Interviewer: The target is a Fido domain-containing protein from Bacteria candidate phyla: MIRYLTAESILVIHSEVIDATGGSHGVRDPHLLAAAANKPRATFGGRDLYPDLFIKAAVYLEAVVNYHVFVDGNKRTGIAACARFLFVNGHVLTATNKAVETFVLSVTTDKIEAAVIATWLKSHSRNAKKR

The starting design is a 77-residue minibinder: DVSEDDLSEEELAEFNEETLDKLYEAAKRGDDEEMERLLKGKKSNFMYFVRLLDWAEDDPELTKRIVRVFKEVFKRR

Predicted structure:
Amino acid sequence: MIRYLTAESILVIHSEVIDATGGSHGVRDPHLLAAAANKPRATFGGRDLYPDLFIKAAVYLEAVVNYHVFVDGNKRTGIAACARFLFVNGHVLTATNKAVETFVLSVTTDKIEAAVIATWLKSHSRNAKKR
Amino acid sequence: DVSEDDLSEEELAEFNEETLDKLYEAAKRGDDEEMERLLKGKKSNFMYFVRLLDWAEDDPELTKRIVRVFKEVFKRR
């Protein structure tokens, strides 16, 4: 069963990211944080709107960034939340720093479709090792 | 703000899984100096930070240590 992030877990990730990398803490709109947390599990007509794991991860990244959920650090938090979602579901995001920065910029400026984002995430991820 | 300025070819060096493993073991034993040594001069530090946070998700004390060390690393820019 897919493990989803909560609004609280995304907020904690934001706090950790800001604490380490700098910037201002704060949620711009709590309803947008809740919307971002819930979007990947959305249904339409009783069917999962985002059925693929990597599409769901793409939706977390897109929502945090494009909703402007936080007063600061939306890109950093979006990357970290997306990576966390993949990780708790058995996949590790392995992209280089430059690849991630270039890609997140394109998400914000080019309105890239979720399927394209998902393809990128899959090609920059690996299955987590089992112990 | 995710921006580090544009990186040179040398600075775009591939993420090193061996370094990540060493960072995780140093963090678990509380060896802040070793973590800082491993991160000195690295340009992939944000992605190391992200990966370590994921590994520590259930461990608040380990998370605090990771954040503390990376705060110093990012400040040194």
């Amino acid at each position: 069963m897919i493990r989803y992030l909560t609004a609280e877990s995304i907020l904690v990730i934001h706090s950790e990211v800001i604490d380490a990398t700098g910037g201002s803490h704060g949620v711009r709109d709590p309803h947008l944080l809740a919307a971002a947390a819930n979007k990947p599990r959305a249904t339409f007509g009783g069917r999962d709107l985002y059925p693929d794991l990597f599409i769901k991860a793409a939706v977390y990244l897109e929502a945090v960034v494009n909703y402007h959920v936080f007063v600061d650090g939306n890109k950093r938090t979006g990357i970290a939340a997306c990576a966390r979602f993949l990780f708790v579901n058995g996949h590790v995001l392995t992209a280089t720093n430059k690849a991630v920065e270039t890609f997140v910029l394109s998400v914000t400026t080019d309105k890239i479709e979720a399927a394209v984002i998902a393809t990128w995430l899959k090609s920059h991820s690996r299955n987590a090792k089992k112990r | 703000d995710v921006s580090e300025d544009d990186l040179s070819e040398e600075e775009l060096a591939e993420f090193n899984e061996e370094t990540l493993d060493k960072l995780y073991e140093a963090a678990k034993r509380g060896d802040d100096e070793e973590m800082e040594r491993l991160l000195k001069g690295k340009k992939s530090n944000f992605m190391y930070f992200v990966r370590l946070l994921d590994w520590a998700e259930d461990d608040p004390e380990l998370t605090k240590r990771i954040v503390r060390v990376f705060k110093e690393v990012f400040k040194r820019r």

Where do they meet?

Designer: Binder helices 3 and 4 lie against the target's helical residues Glu16 to Thr21 and Arg76 to Phe87. Helix 3 also reaches the target strand at Val92 and Leu93, and helix 1 touches nearby. All structures and outcomes here come from computed predictions, not binding measurements.

Interviewer: What does R51N do, in helix 3?

Designer: The modelled interaction gets stronger. Arg51 rested against target Val92, whereas Asn51 hydrogen-bonds to the backbone of target Leu93. A short amide seems well suited to that strand's edge. Binder Met47 also gains a backbone hydrogen bond to target Asn97. This becomes the best design so far.

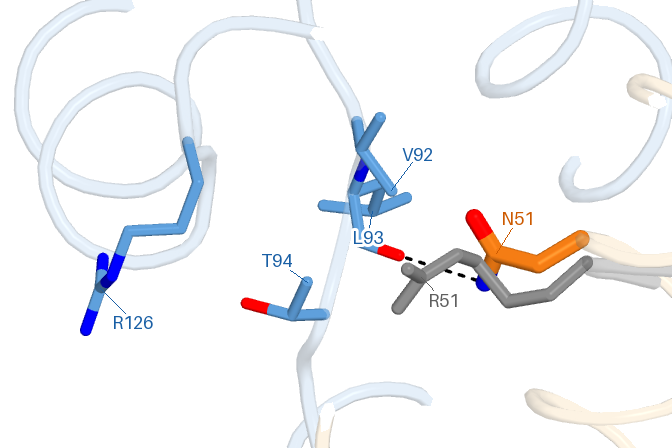
R51N near target Val92 and Leu93, with the old side chain gray, the new one orange and target residues blue. These views use one predicted model apiece and draw its polar contacts as dashes; only those that persist from model to model count as bonds in the text.

Interviewer: And N51I at the same position?

Designer: That weakens the modelled interaction. Isoleucine packs against target Phe87, but its side chain cannot hydrogen-bond to Leu93. Despite new hydrogen bonds elsewhere, binder Phe46 also loses target Thr21 and Arg76. Asn51 stays.

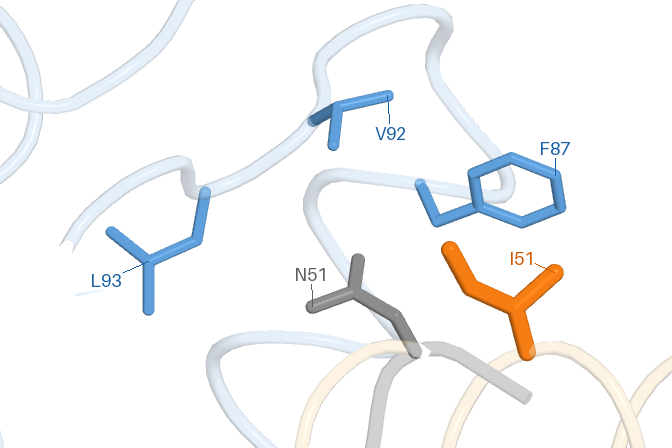
N51I near target Phe87, Val92 and Leu93.

Interviewer: What about T63F, in helix 4?

Designer: The modelled interaction is much weaker, with no reliable placement of the binder. Thr63 sits against target Glu16, where a bulky ring may not fit.

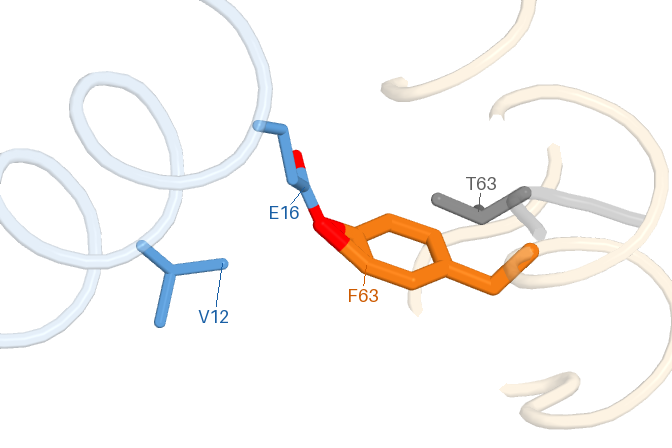
T63F near target Val12 and Glu16.

Interviewer: How does N51E fare?

Designer: It sharply weakens the modelled interaction and leaves the binding arrangement uncertain. Glutamate adds a negative charge and cannot donate a hydrogen bond, which Asn51 may be doing at target Leu93.

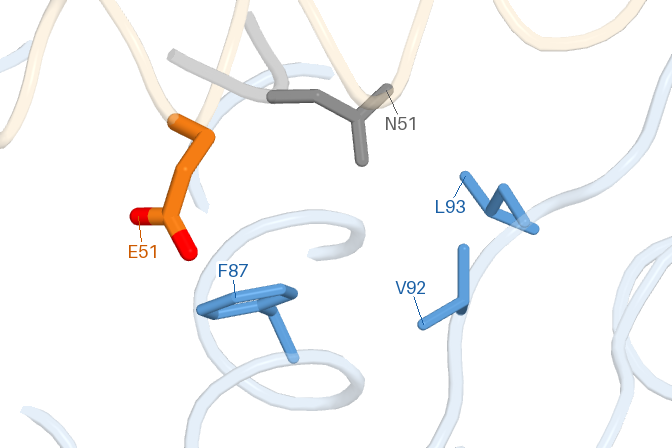
N51E near target Phe87, Val92 and Leu93.

Interviewer: And M47F, in helix 3?

Designer: Again the modelled interaction is far weaker, with no dependable pose. Met47 nestles against target Leu93 and Val100, probably using a flexibility that phenylalanine lacks.

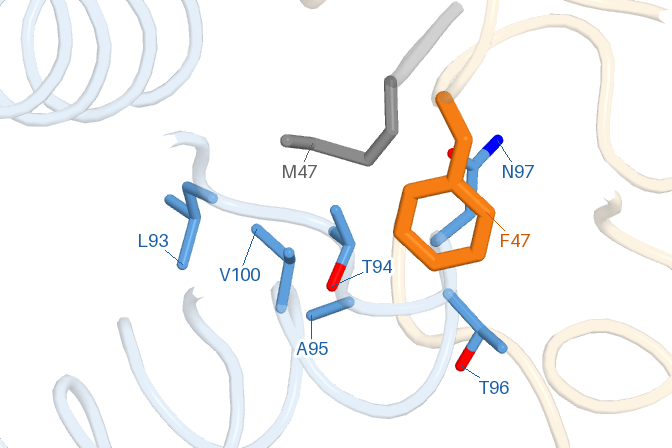
M47F, overlaid on the earlier pose, near target Leu93, Asn97 and Val100.

Interviewer: What happens with E17Y and K71H together?

Designer: The modelled interaction weakens greatly, and the binder's position becomes unclear. Glu17, in helix 1, lay against target Thr94 and Arg126, while Lys71, in helix 4, only grazed target Asp19 and Ala20. Removing an acid near arginine might matter, but neither mutation is isolated.

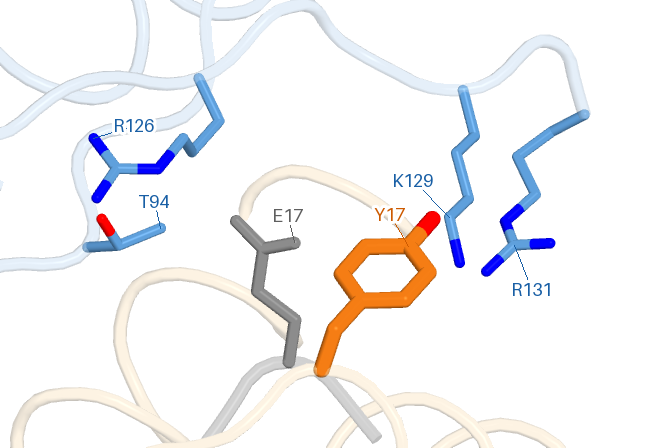
E17Y, overlaid on the earlier pose, near target Thr94, Arg126 and Lys129.

Interviewer: And E17D, E57N and F70L?

Designer: They leave the modelled interaction much weaker. Asp17 forms a salt bridge with target Arg126, but loop residue 57 loses its own with target Arg84. Position 70 skims target Ala20 either way. The lost bridge is only one possible cause.

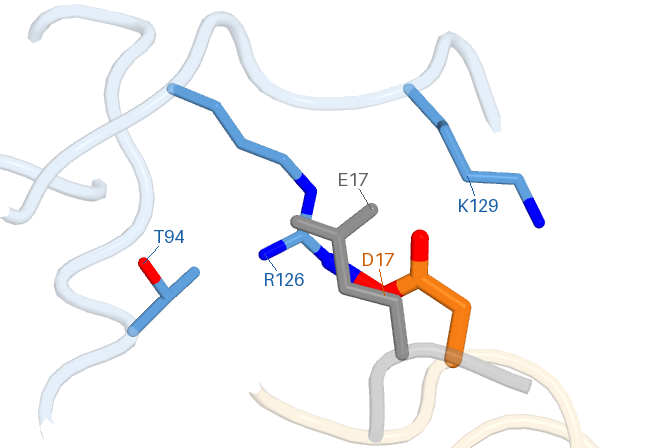
E17D near target Thr94, Arg126 and Lys129.

Interviewer: What of F15M, E17R and R77L?

Designer: A large weakening of the modelled interaction follows, without a trustworthy pose. Binder Phe15 and Glu17 both touched target Thr94, and Arg77 had no consistent partner. Arg17 could repel target Arg126, though the mutations cannot be separated. The best design so far still carries only R51N.

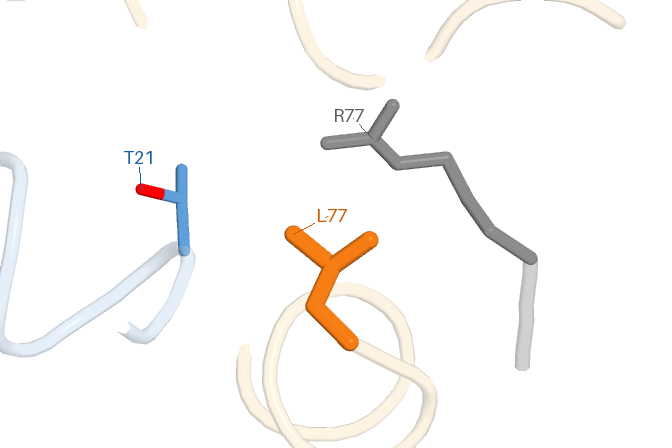
R77L, overlaid on the earlier pose, near target Thr21.

Interviewer: What does D54N do, in helix 3?

Designer: It strengthens the modelled interaction and is kept. Asp54 made a salt bridge with target Arg84. Asn54 hydrogen-bonds to it instead, still packing against Arg84 and Phe87. A neutral amide may be easier to bury beside that aromatic ring.

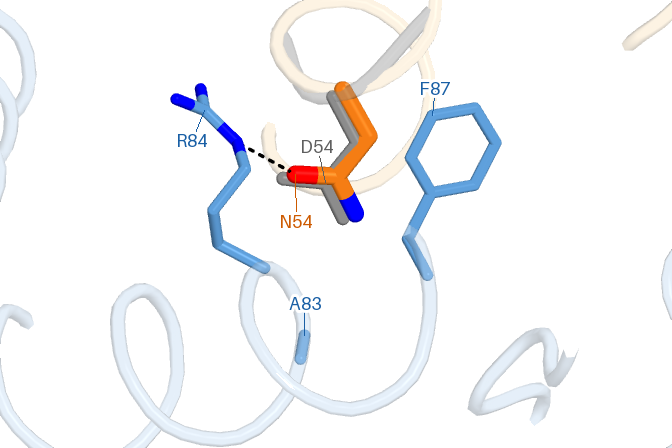
D54N near target Ala83, Arg84 and Phe87.

Interviewer: And A13I, in helix 1?

Designer: The modelled interaction is essentially unchanged. Ala13 had no regular contact, and isoleucine merely brushes target Thr96, so it is not adopted.

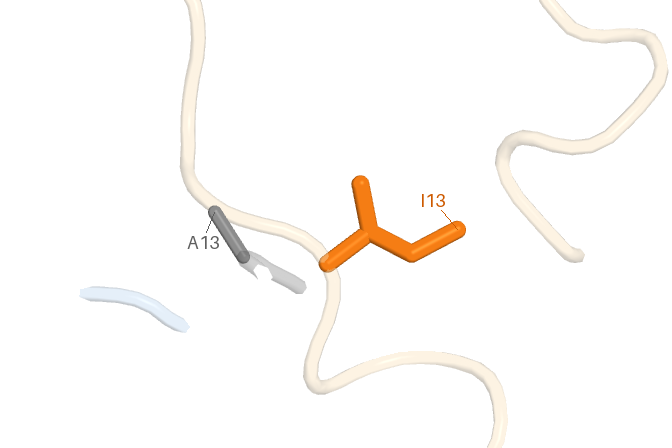
A13I, with the old binder overlaid on the new pose and no target residue near enough to draw.

Interviewer: How about N16M with W55R?

Designer: The modelled interaction gets stronger, and both are kept. In helix 1, Asn16 had no lasting contact, while Met16 packs against target Thr94 and Ala95. In helix 3, Arg55 leans on target Phe87 as tryptophan did, though near the like charge of target Arg131. Binder Leu12 and Ser44 also reach target Thr96. Added packing along that target loop may explain the gain, but neither mutation earns credit alone.

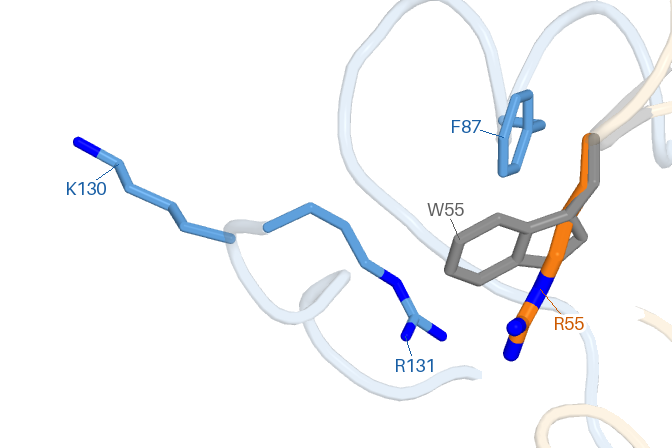
W55R near target Phe87, Lys130 and Arg131.

Interviewer: And E10L with K71A?

Designer: The modelled interaction holds about level. Position 10, in helix 1, hardly reaches target Arg126 either way. Ala71 settles against target Ala20, which lysine only grazed. Neither is retained.

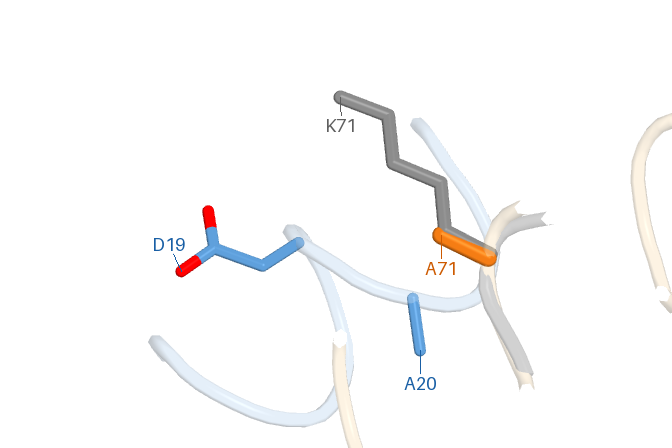
K71A near target Asp19 and Ala20.

Interviewer: What comes of E17R with V67Y?

Designer: A weaker modelled interaction. Arg17 loses glutamate's packing and its salt bridge with target Lys129. In helix 4, Tyr67 hydrogen-bonds to target Asp19's backbone but gives up valine's contact with target Glu16. Binder Phe49 and Thr63 lose target Val17 and Glu16 respectively. Either mutation could contribute.

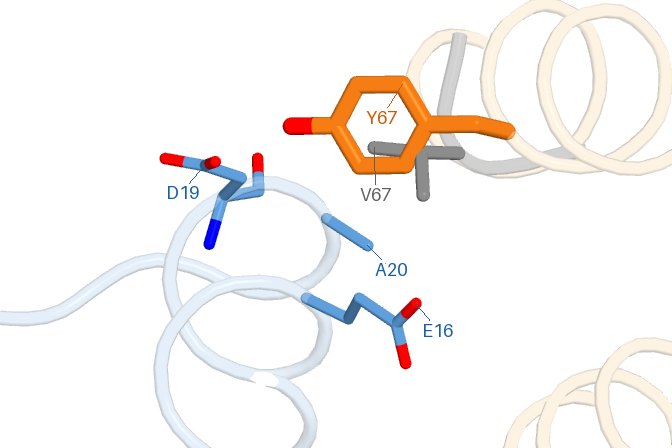
V67Y near target Glu16, Asp19 and Ala20.

Interviewer: And M16F with F46L?

Designer: Here the modelled interaction gets weaker. Phe16 keeps target Thr94 but loses Ala95. In helix 3, Leu46 keeps target Arg76 but loses Thr21, and hydrogen bonds to target Asn97 disappear. Leucine may be too small, though its effect is not isolated.

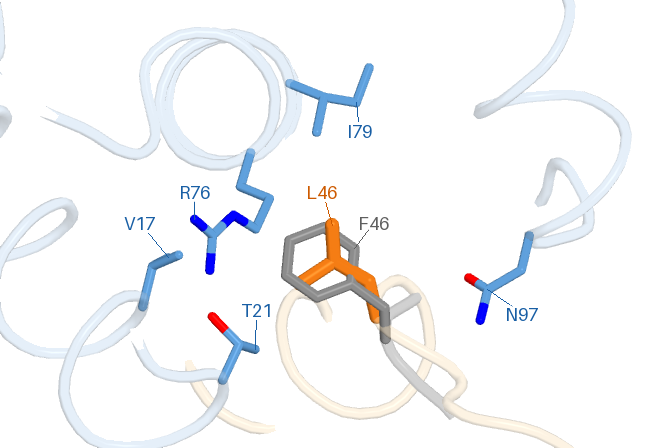
F46L near target Thr21, Arg76 and Asn97.

Interviewer: What about S3N, S44N and N45L?

Designer: Together they make the modelled interaction stronger, and all enter the best design so far. Position 3 remains without a steady partner. Loop residue Asn44 keeps serine's packing on target Thr96 and hydrogen bond to Asn97's backbone. Position 45, in helix 3, still just skims Asn97. Some other contacts vanish, so the contacts do not explain the gain.

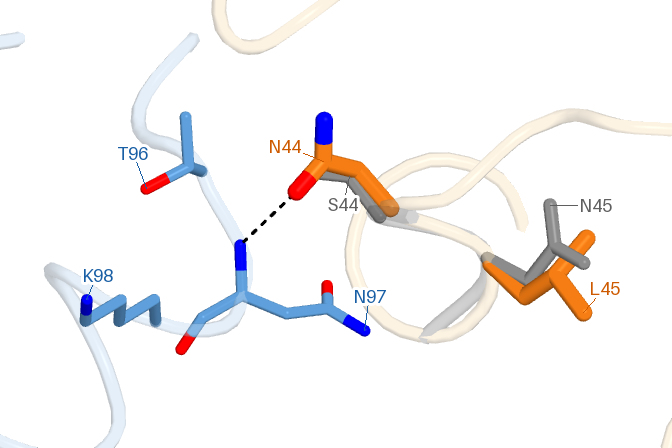
S44N and N45L near target Thr96, Asn97 and Lys98.

Interviewer: What does F46Q do?

Designer: The modelled interaction becomes much weaker, and the binder shifts. Phe46 spanned target Thr21, Arg76 and Ile79, while glutamine retains only Arg76. Helix 1 also loses packing on target Thr94 and Arg126. Together with the leucine variant, this suggests the spot prefers a large hydrophobic ring.

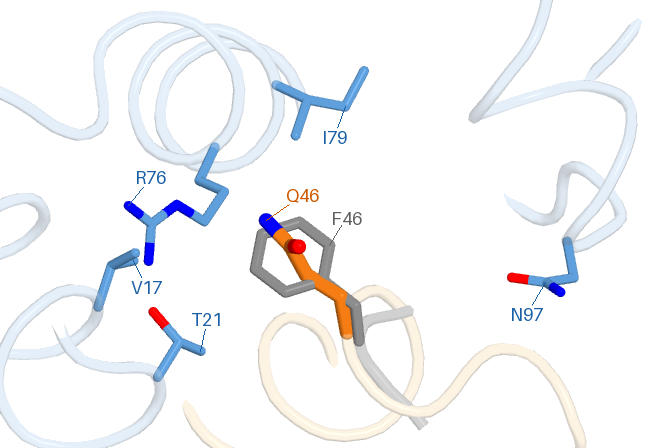
F46Q near target Thr21, Arg76 and Ile79.

Interviewer: And K43H with V67Y?

Designer: That pair weakens the modelled interaction. Loop residue 43 only brushes target Asn97 either way, but Tyr67 loses valine's packing on target Glu16, Asp19 and Ala20. Binder Phe49 and Thr63 lose the same contacts as in the earlier Tyr67 trial. Crowding by tyrosine seems likely, although it never appears alone.

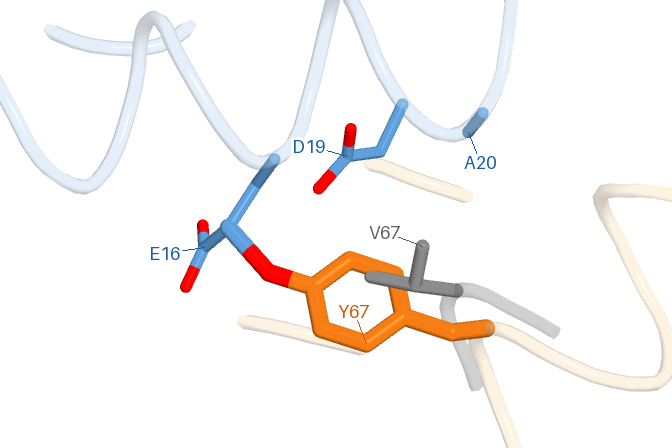
V67Y near target Glu16, Asp19 and Ala20.

Interviewer: How do L20I and E57Q fare?

Designer: There is no real change in the modelled interaction, and neither is kept. Position 20, in helix 1, has no steady target contact either way. Gln57 trades glutamate's salt bridge, by now with target Arg3, for packing on target Arg84. That charge appears dispensable in this design.

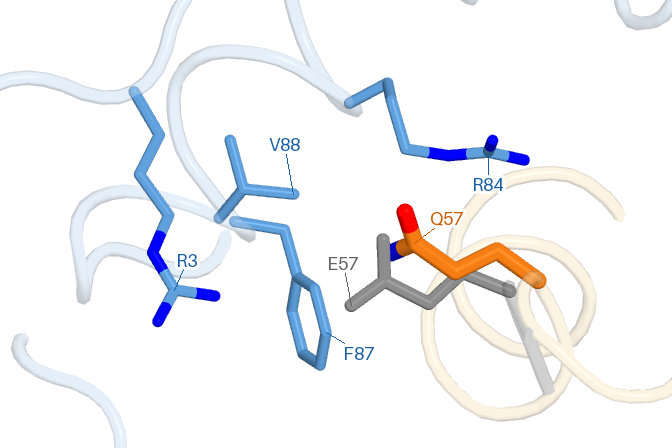
E57Q near target Arg3, Arg84 and Phe87.

Interviewer: Which design is best overall?

Designer: The one carrying S3N, N16M, S44N, N45L, R51N, D54N and W55R. Its modelled interaction is far stronger than the starting design's, and its interface is confidently predicted.

Its sequence is: DVNEDDLSEEELAEFMEETLDKLYEAAKRGDDEEMERLLKGKKNLFMYFVNLLNRAEDDPELTKRIVRVFKEVFKRR

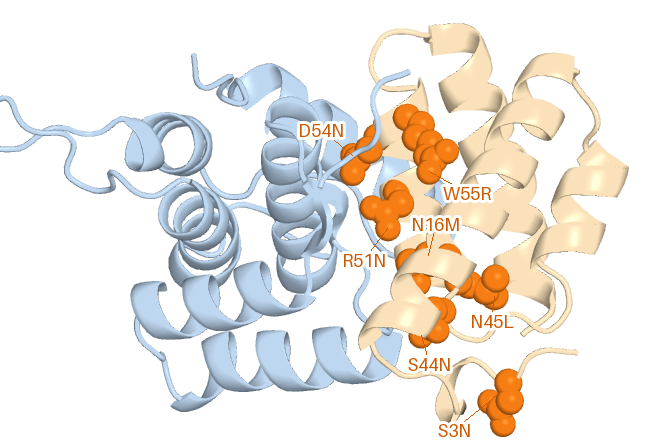
The final complex, with the target pale blue, the binder pale orange and side chains that differ from the start as orange spheres.

Interviewer: What does this target want from a binder?

Designer: The predictions favor a hydrophobic core on binder helix 3: aromatic Phe46 against target Thr21, Arg76 and Ile79, flexible Met47 against target Leu93 and Val100, and Phe49 and Val50 against the target helices. Beside it they favor short, neutral amides, with Asn51 bonding to target Leu93's backbone and Asn54 to target Arg84 and Ala83's backbone.

On helix 4, compact Thr63 and Val67 suit the surface around target Glu16. Binder Met16 and Asn44 contact the target loop from Thr94 to Asn97, though their individual value is unresolved.

The predictions disfavor phenylalanine at binder positions 47 and 63, glutamine at 46, and isoleucine or glutamate at 51. Less certainly, since they come only in combinations, they argue against leucine at 46, tyrosine at 67 and arginine at 17.